User: The target is tail protein X from Aliarcobacter, possibly just one domain of it.

Target sequence: MFKYTVTQNTTLDKVIYQFYKNLDDFKVILEANPLLKNKVILEVGDVVNLPILEKKQEVKVKRLWD

Starting antibody Fv: VH: QVQLVQSGAEVKKPGASVKVSCKASGYTFTDMYIHWVRQAPGQRLEWMGWINPENGETRYSQKFQDRVTITRDTSTTTAYMELSSLRSEDTAVYYCALGGFFRAFGGLYIWGQGTMVTVSS VL: DIVMTQSPDSLAVSLGERATINCKSSQSLYDSKIGLNLLAWYQQKPGQPPNLLIYWADVRASGVPDRFSGSGSGTDFTLTISSLQAEDVAVYYCHQGYSETWTFGGGTKVEIK

Structure prediction before any mutation:
Amino acid sequence: MFKYTVTQNTTLDKVIYQFYKNLDDFKVILEANPLLKNKVILEVGDVVNLPILEKKQEVKVKRLWD
Amino acid sequence: QVQLVQSGAEVKKPGASVKVSCKASGYTFTDMYIHWVRQAPGQRLEWMGWINPENGETRYSQKFQDRVTITRDTSTTTAYMELSSLRSEDTAVYYCALGGFFRAFGGLYIWGQGTMVTVSS
Amino acid sequence: DIVMTQSPDSLAVSLGERATINCKSSQSLYDSKIGLNLLAWYQQKPGQPPNLLIYWADVRASGVPDRFSGSGSGTDFTLTISSLQAEDVAVYYCHQGYSETWTFGGGTKVEIK
Repeated sequence: MFKYTVTQNTTLDKVIYQFYKNLDDFKVILEANPLLKNKVILEVGDVVNLPILEKKQEVKVKRLWD
Repeated sequence: QVQLVQSGAEVKKPGASVKVSCKASGYTFTDMYIHWVRQAPGQRLEWMGWINPENGETRYSQKFQDRVTITRDTSTTTAYMELSSLRSEDTAVYYCALGGFFRAFGGLYIWGQGTMVTVSS
Repeated sequence: DIVMTQSPDSLAVSLGERATINCKSSQSLYDSKIGLNLLAWYQQKPGQPPNLLIYWADVRASGVPDRFSGSGSGTDFTLTISSLQAEDVAVYYCHQGYSETWTFGGGTKVEIK
């Protein structure tokens, strides 16, 4: 389990994408972060739990239009 | 603190164009899509389009596609919406709003204060 | 574009009573890749921008009172205000963020009876 402490206000989906390079496991990661599911904007100091996943695919996915 | 501050009210003649600015602060500007939504007096919200501030890519509602242009300036963390060939039915409050990085949130979390655009002869 | 249909157009509810607003989409809003329904609810009071209440169909945004709840999936969604307060008088909009072009419902005006 990796942990990331937010250094600038951002969104959970951005943090997930930056770490995994895709959003395929979004629900699993959301379940690992129950305290953040109600926070659309993550603030400086928020901690994001980033589970170790068996396989990570690089994806050129833009969630609104793939 | 995340904030969107819009330019002031505008009065325009039919056939003119209007360009509304939306200054963003309190977050990394390229991390979140900026959307534009308008509302005519007493009417429903209408989504106009979005911009990805990282690369400038846009998508527009079919209704506005041929008249709207959304742009951004990363050096000033400002987004712009320009609507051309104005008609009286374009009289509305125009909002900018923040979406997430991708569609995973599917919602508009932070809204600007709105810019009233009045189109009259 | 995905058509969003709200009902009713308006409703009047006594203080402390339940208000129920329905929203129907012309296509499923369930994204099987992420396991979530990309449906949001907004509250708008006169002269103010909208405020996000609910996203992913049933998740309250931070700071939204517990009396607001969302439910439903696929094409049929409901916003419930369990005990209407005076400050809940507003227009409520549903909204889909599923497709590359976003759409709002027509709105539901909630008033005190």

Model: All structures and outcomes here are predictions, with no measured affinities behind them.

User: Numbering each chain sequentially, with H: for heavy, L: for light and no prefix for the target, what does L:S62T do?

Model: Predicted affinity is about unchanged, so the starting design remains the current lead. In CDR-L2, L:Ser62 makes a backbone-to-backbone hydrogen bond with Asn38. Threonine keeps it and adds a bond to the same residue's backbone, while H:Phe101 loses contact with Tyr17. Either small hydroxyl side chain seems to suit this spot.

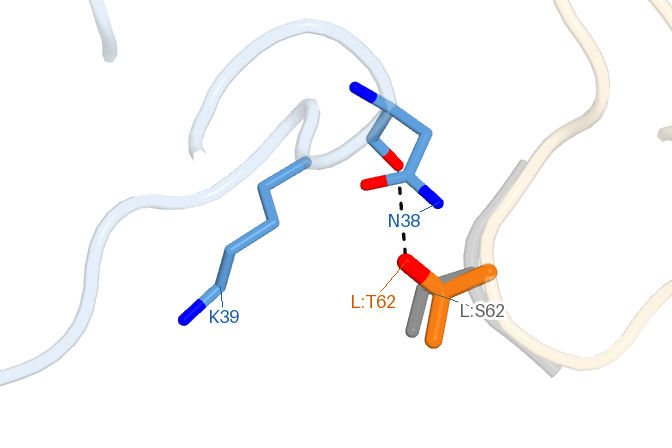
L:S62T beside Asn38 and Lys39, with the old side chain in gray, the new one in orange and target residues in blue. These views use one predicted model apiece and draw its polar contacts as dashes; the discussion ignores those that don't recur across predictions.

User: What about H:R103I/L:K33E/L:L36E?

Model: The combination is expected to hurt and is dropped. Beforehand, H:Arg103 in CDR-H3 has no stable contact, while in CDR-L1, L:Lys33 grazes Asp24 and L:Leu36 rests against Phe26. The variant cannot be placed reliably on the target, so its contacts are unknown. Acids near an aspartate and an aromatic ring are plausible liabilities, but no single edit can be blamed.

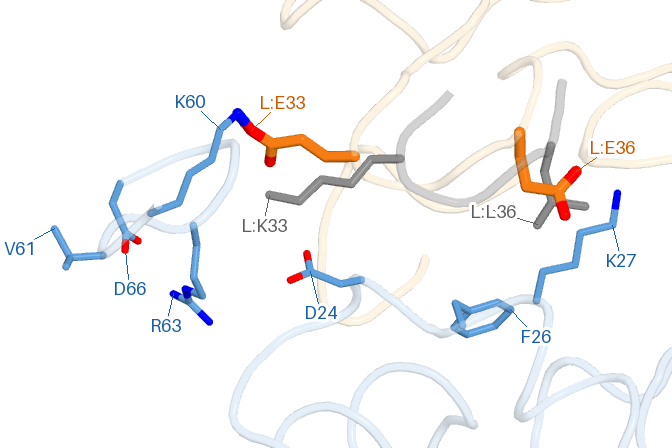
L:K33E/L:L36E, with target residues including Asp24, Phe26 and Lys27.

User: How does H:E57Y/H:A104N/L:I34F fare?

Model: It comes out level in the prediction and is not kept. Position H:57 in CDR-H2 has no lasting contact with either side chain. Asparagine at H:104 gives up alanine's packing on Phe26, but the larger L:Phe34 reaches Leu23 as well as Phe26. H:Phe105 also gains Phe26, and H:Asp31 loses its hydrogen bond to Thr10. Gains and losses may cancel.

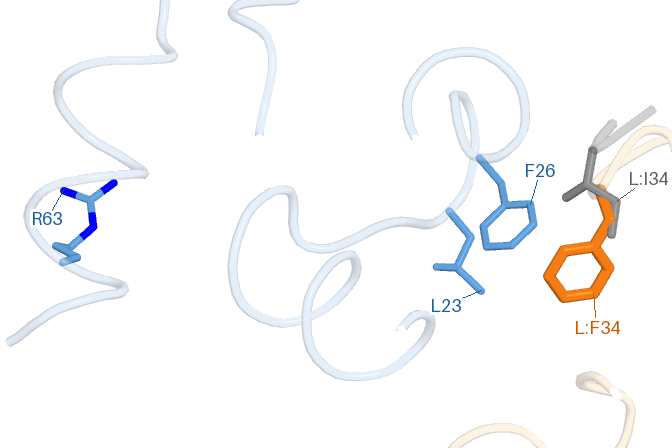
L:I34F with Leu23, Phe26 and Arg63.

User: What happens with H:Y109F?

Model: The modelled interaction gets stronger, and this becomes the current lead. H:Tyr109 in CDR-H3 lies against Val40. Phenylalanine keeps that contact and also reaches Ile41, while H:Thr28 gains a backbone hydrogen bond with Asn9. A ring without a hydroxyl may sit more comfortably beside these nonpolar side chains.

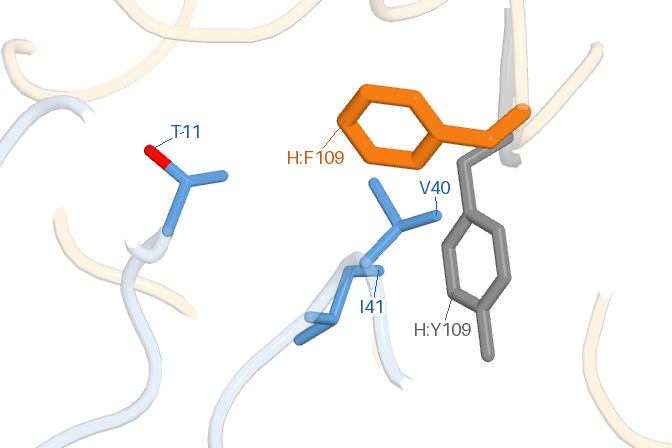
H:Y109F with Thr11, Val40 and Ile41.

User: And H:Y33K/L:L36M/L:E100I on top of that?

Model: The set is favored by the calculation, so all three edits join the current lead. In CDR-H1, H:Tyr33 only brushes Asp66, whereas lysine forms a salt bridge with it. H:Arg103 also gains a backbone hydrogen bond with Trp65, although H:Glu57 now sits near the like charge of Asp66.

The light-chain edits shed contacts. L:Met36 leaves Phe26 and merely skims Leu30 and Lys37, and L:Ile100 in CDR-L3 loses the glutamate's packing on Trp65. Better charge pairing with the target's acidic end is an attractive explanation, but the credit belongs to the set.

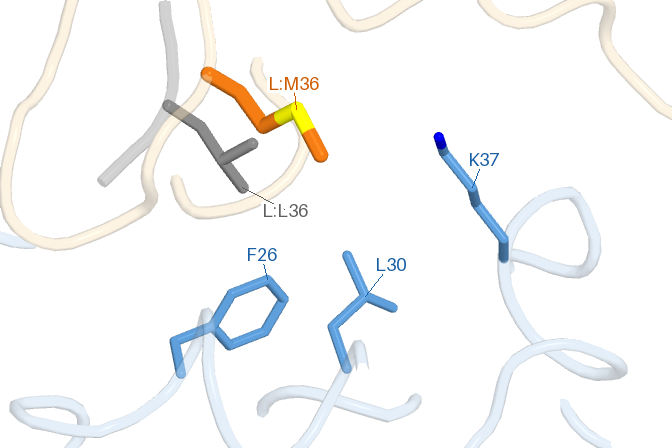
L:L36M with Phe26, Leu30 and Lys37.

User: What does H:K33Y/H:F109Y/L:M36L do?

Model: Predicted affinity falls sharply, and the current lead stands. These reversions leave L:E100I as the only change from the start. The salt bridge from H:33 to Asp66 disappears, and H:Tyr27, H:Thr28 and H:Asp31 lose contacts with Asn9 and Thr10. L:Leu36 regains Phe26, but that is not enough. H:Tyr109 touches both Val40 and Ile41 here, so reaching Ile41 cannot by itself explain phenylalanine's earlier advantage.

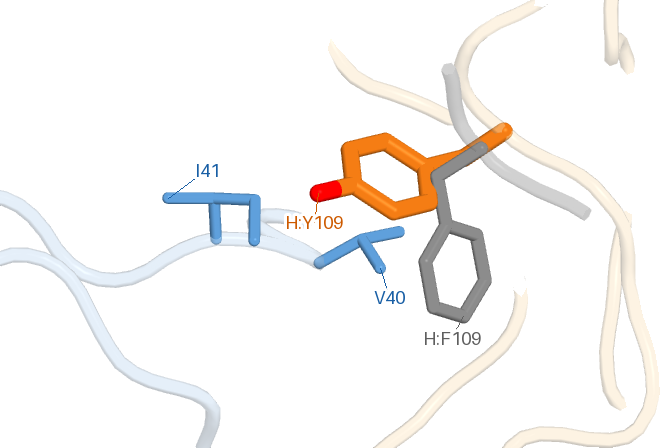
H:F109Y with Val40 and Ile41.

User: How about L:K33D?

Model: It comes out behind in the prediction and is set aside. In the current lead, L:Lys33 forms a salt bridge with Asp24. Aspartate puts a like charge there instead, though it gains a salt bridge to Lys60 and backbone bonds with Phe26 and Lys27. The bridge between H:Lys33 and Asp66 is also lost. Repulsion from Asp24 may outweigh the additions, which would fit the earlier set containing L:K33E.

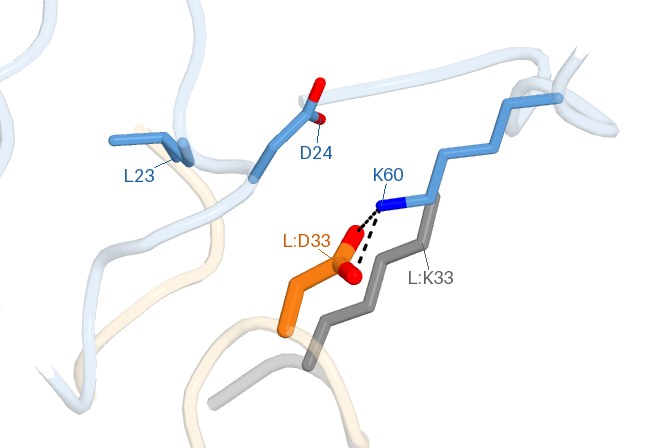
L:K33D with Leu23, Asp24 and Lys60.

User: What is the result for H:G26P/H:F102Y/H:F105H?

Model: It is strongly disfavored by the calculation, so none of it is kept. Proline, which has no backbone NH, loses the hydrogen bond from H:Gly26 to Asn9. In CDR-H3, H:Tyr102 keeps the backbone bond to Asp13 and much of the packing, exchanging Trp65 for Lys14 and Asp66. The more polar H:His105 touches Leu12 rather than Asp13 and Val40, and H:Arg103 lets go of Trp65 and Asp66. The cost cannot be divided among the edits.

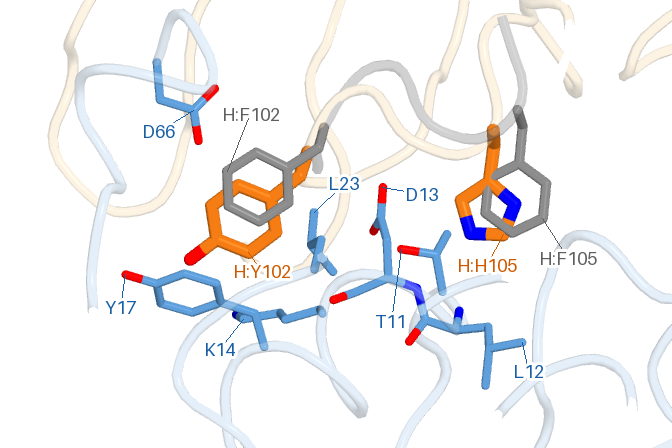
H:F102Y/H:F105H, with target residues including Leu12, Asp13, Tyr17 and Leu23.

User: And H:G100K?

Model: The modelled interaction gets much weaker, and the current lead is unchanged. H:Gly100 in CDR-H3 lies just within reach of Thr11 and Asp13. Lysine presses against both and Val40, and hydrogen-bonds to the Lys39 backbone. Meanwhile, H:Thr28, H:Asp31 and H:Met32 lose contacts with Asn9, Thr10 and Ile41, respectively. A long, charged side chain probably crowds this spot and unseats CDR-H1.

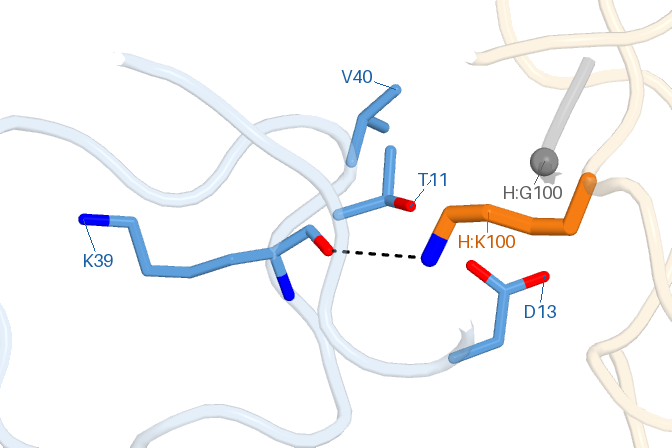
H:G100K with Thr11, Asp13, Lys39 and Val40.

User: What does L:Y55F change?

Model: The calculation shows no real preference, so tyrosine stays. This framework residue hydrogen-bonds to the Lys37 backbone and packs against Asn38 and Val40. Phenylalanine loses the bond but preserves the packing, and H:Phe105 picks up Phe26. The hydroxyl appears dispensable.

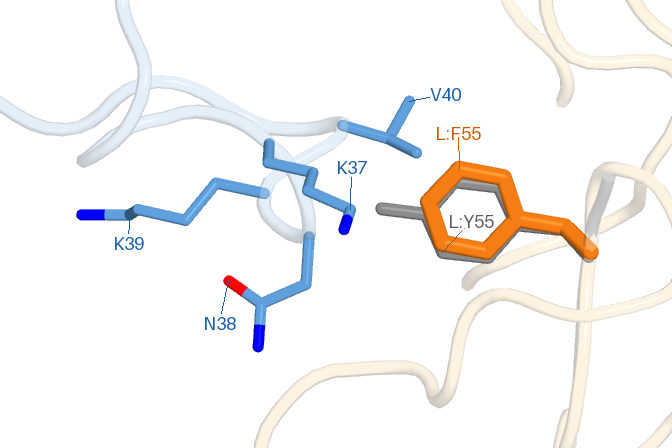
L:Y55F with Lys37, Asn38, Lys39 and Val40.

User: And L:Y55L at the same position?

Model: Predicted affinity falls, and the edit is discarded. Leucine loses both the bond to Lys37 and the packing on Asn38, and only grazes Val40. Farther away, H:Lys33 and H:Arg103 lose their contacts with Asp66. Since phenylalanine is tolerated, the reach and flat face of a ring seem to matter more than nonpolar character alone.

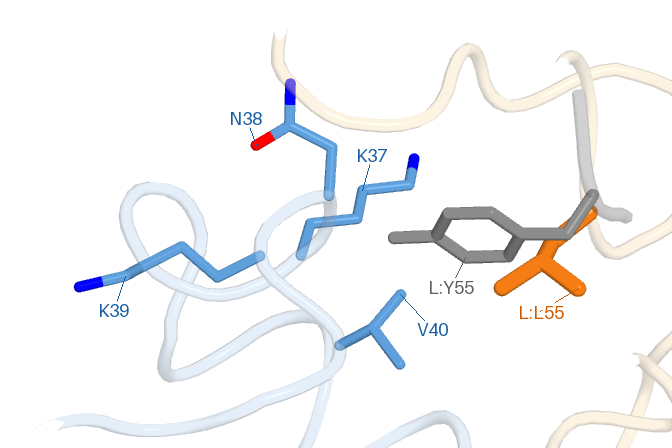
L:Y55L with Lys37, Asn38, Lys39 and Val40.

User: How does L:K33L compare?

Model: The modelled interaction is about as strong as before, and lysine is retained. Leucine rests against Asp24 without the salt bridge, so that bridge seems to add little. The penalty for aspartate therefore more likely comes from introducing a negative charge than from removing a positive one.

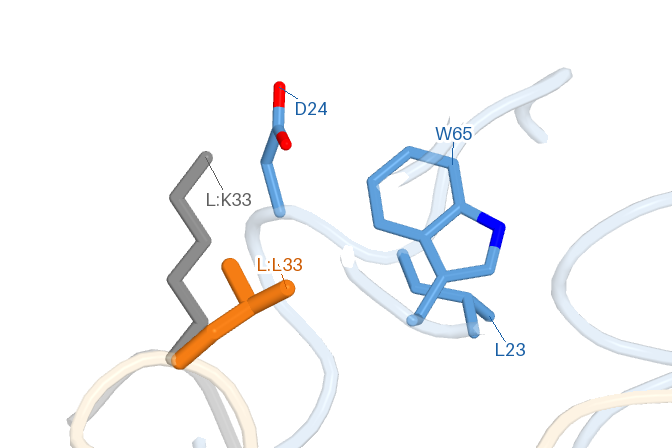
L:K33L with Leu23, Asp24 and Trp65.

User: What about H:D31E?

Model: It is expected to help and is carried into the current lead. H:Asp31 in CDR-H1 packs against Thr10 and Lys14, with a hydrogen bond to the former and a salt bridge to the latter. Glutamate, one carbon longer, keeps all this and also packs on Gln8 and Asn9.

Nearby, H:Thr28 gains packing on Gln8 but loses its backbone bond with Asn9, H:Met32 reaches Asn9, and H:Phe101 shifts its backbone bond from Asp13 to Thr11. The extra length probably lets the loop fit this stretch more closely while preserving the charge pair.

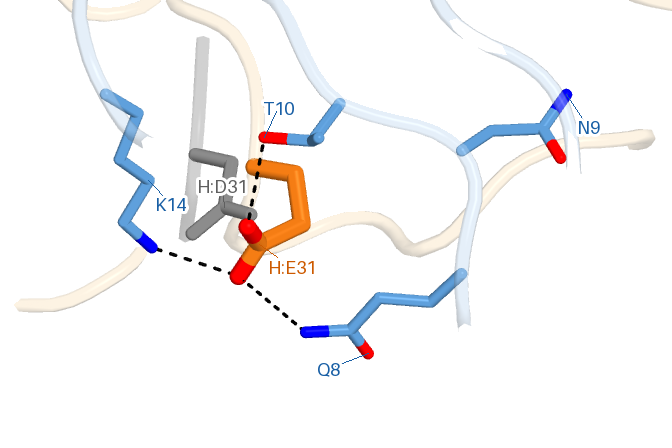
H:D31E with Gln8, Asn9, Thr10 and Lys14.

User: What happens next door with H:M32Y?

Model: It comes out far behind in the prediction, so methionine stays. H:Met32 nestles among Asn9, Thr10, Thr11 and Ile41. With tyrosine, no dependable binding arrangement emerges, and there are no new contacts to interpret. A bulky, rigid ring may not fit a space that flexible methionine can fill.

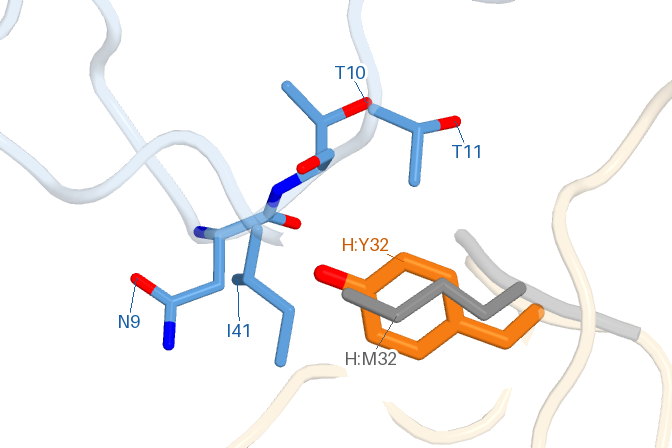
H:M32Y with Asn9, Thr10, Thr11 and Ile41.

User: Does H:T28S make a difference?

Model: Predicted affinity hardly moves, and the current lead is kept. Threonine and serine at this CDR-H1 position both hydrogen-bond to Gln8 and pack against it, suggesting that threonine's methyl group contributes little.

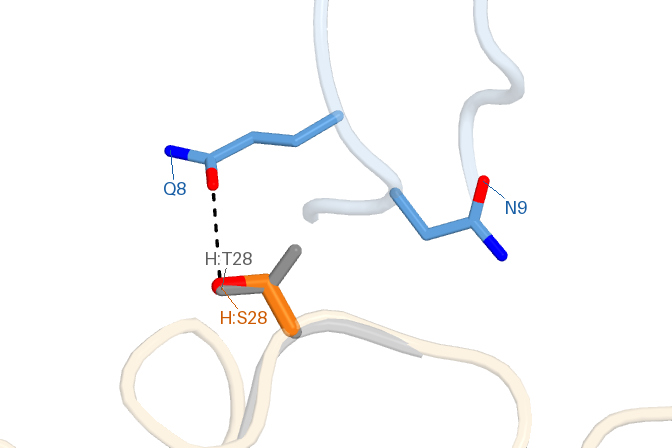
H:T28S with Gln8 and Asn9.

User: What does L:Y55I do?

Model: It is expected to hurt considerably and is not adopted. Isoleucine holds none of tyrosine's contacts with Lys37, Asn38 or Val40, and CDR-H1 loses packing on Gln8 and Asn9. New contacts from H:Phe105 and L:Ile34 do not compensate. This again points to a need for a ring, and branching close to the backbone may make isoleucine a poorer fit than leucine.

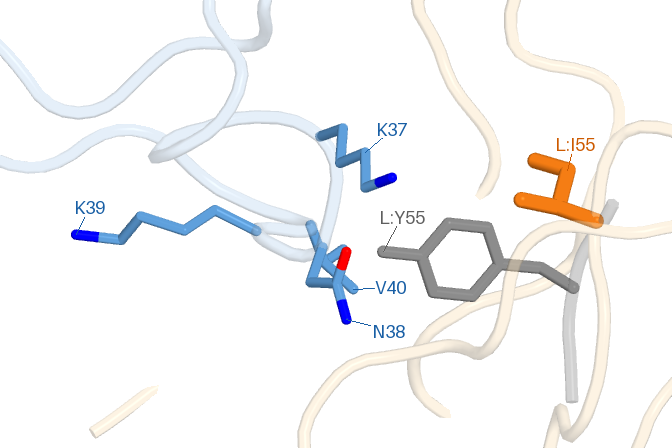
L:Y55I with Lys37, Asn38, Lys39 and Val40.

User: And H:F102S?

Model: It ties with the current lead in the prediction and is not carried forward. H:Phe102 packs against Asp13, Lys14, Tyr17, Leu23, Trp65 and Asp66. Serine gives that up but keeps the backbone bond to Asp13 and adds a side-chain bond to it. H:Phe101 gains contacts with Asp13 and Tyr17, while CDR-H1 loses packing on Asn9. The neighboring ring may partly fill in, though the contacts do not fully explain why so much lost packing costs so little.

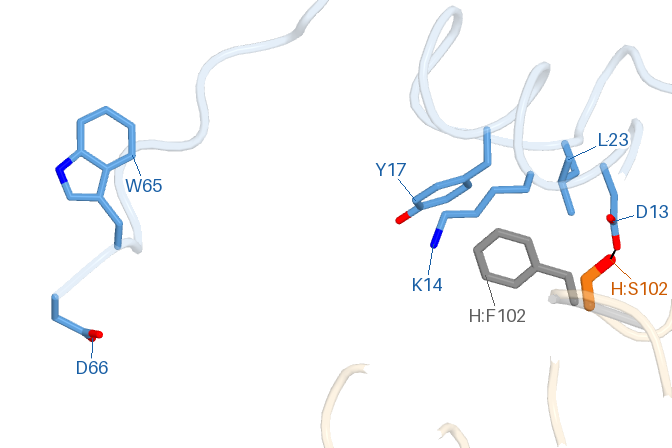
H:F102S, with target residues including Asp13, Tyr17, Leu23 and Trp65.

User: Which design is best overall?

Model: The one carrying H:D31E/H:Y33K/H:Y109F/L:L36M/L:E100I. It comes out far ahead of the start in the prediction, and its interface is modelled with confidence.

Final sequence: VH: QVQLVQSGAEVKKPGASVKVSCKASGYTFTEMKIHWVRQAPGQRLEWMGWINPENGETRYSQKFQDRVTITRDTSTTTAYMELSSLRSEDTAVYYCALGGFFRAFGGLFIWGQGTMVTVSS VL: DIVMTQSPDSLAVSLGERATINCKSSQSLYDSKIGMNLLAWYQQKPGQPPNLLIYWADVRASGVPDRFSGSGSGTDFTLTISSLQAEDVAVYYCHQGYSITWTFGGGTKVEIK

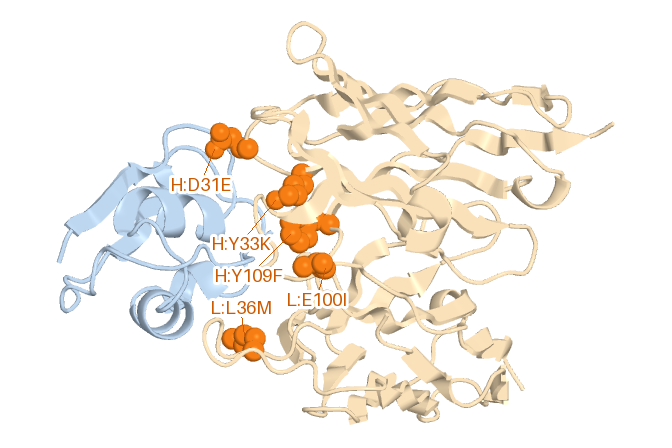
The whole final complex, with the target in pale blue, the binder in pale orange and side chains that differ from the start as orange spheres.

User: What does this target want from a binder?

Model: The predictions favor a close CDR-H1 fit along Gln8 to Thr11. That means glutamate at H:31 pairing with Lys14, flexible methionine at H:32, and threonine or serine at H:28. Around Val40 they favor aromatic rings, with phenylalanine at H:109 and tyrosine or phenylalanine at L:55. Lysine at H:33 facing Asp66 belongs to a favored set with L:Met36 and L:Ile100, though its own contribution is not isolated.

CDR-H3 anchors on Asp13 through backbone hydrogen bonds, and H:102 tolerates serine as well as phenylalanine. H:Phe105 covers Leu12 and Val40, while H:Ala104, L:Ile34 and L:Trp56 surround Phe26, but these positions are not tested singly.

The predictions argue against an acid at L:33 near Asp24, leucine or isoleucine at L:55, tyrosine at H:32, and lysine in place of H:Gly100. Added contacts at one position are not expected to help if they unseat the rest of the interface.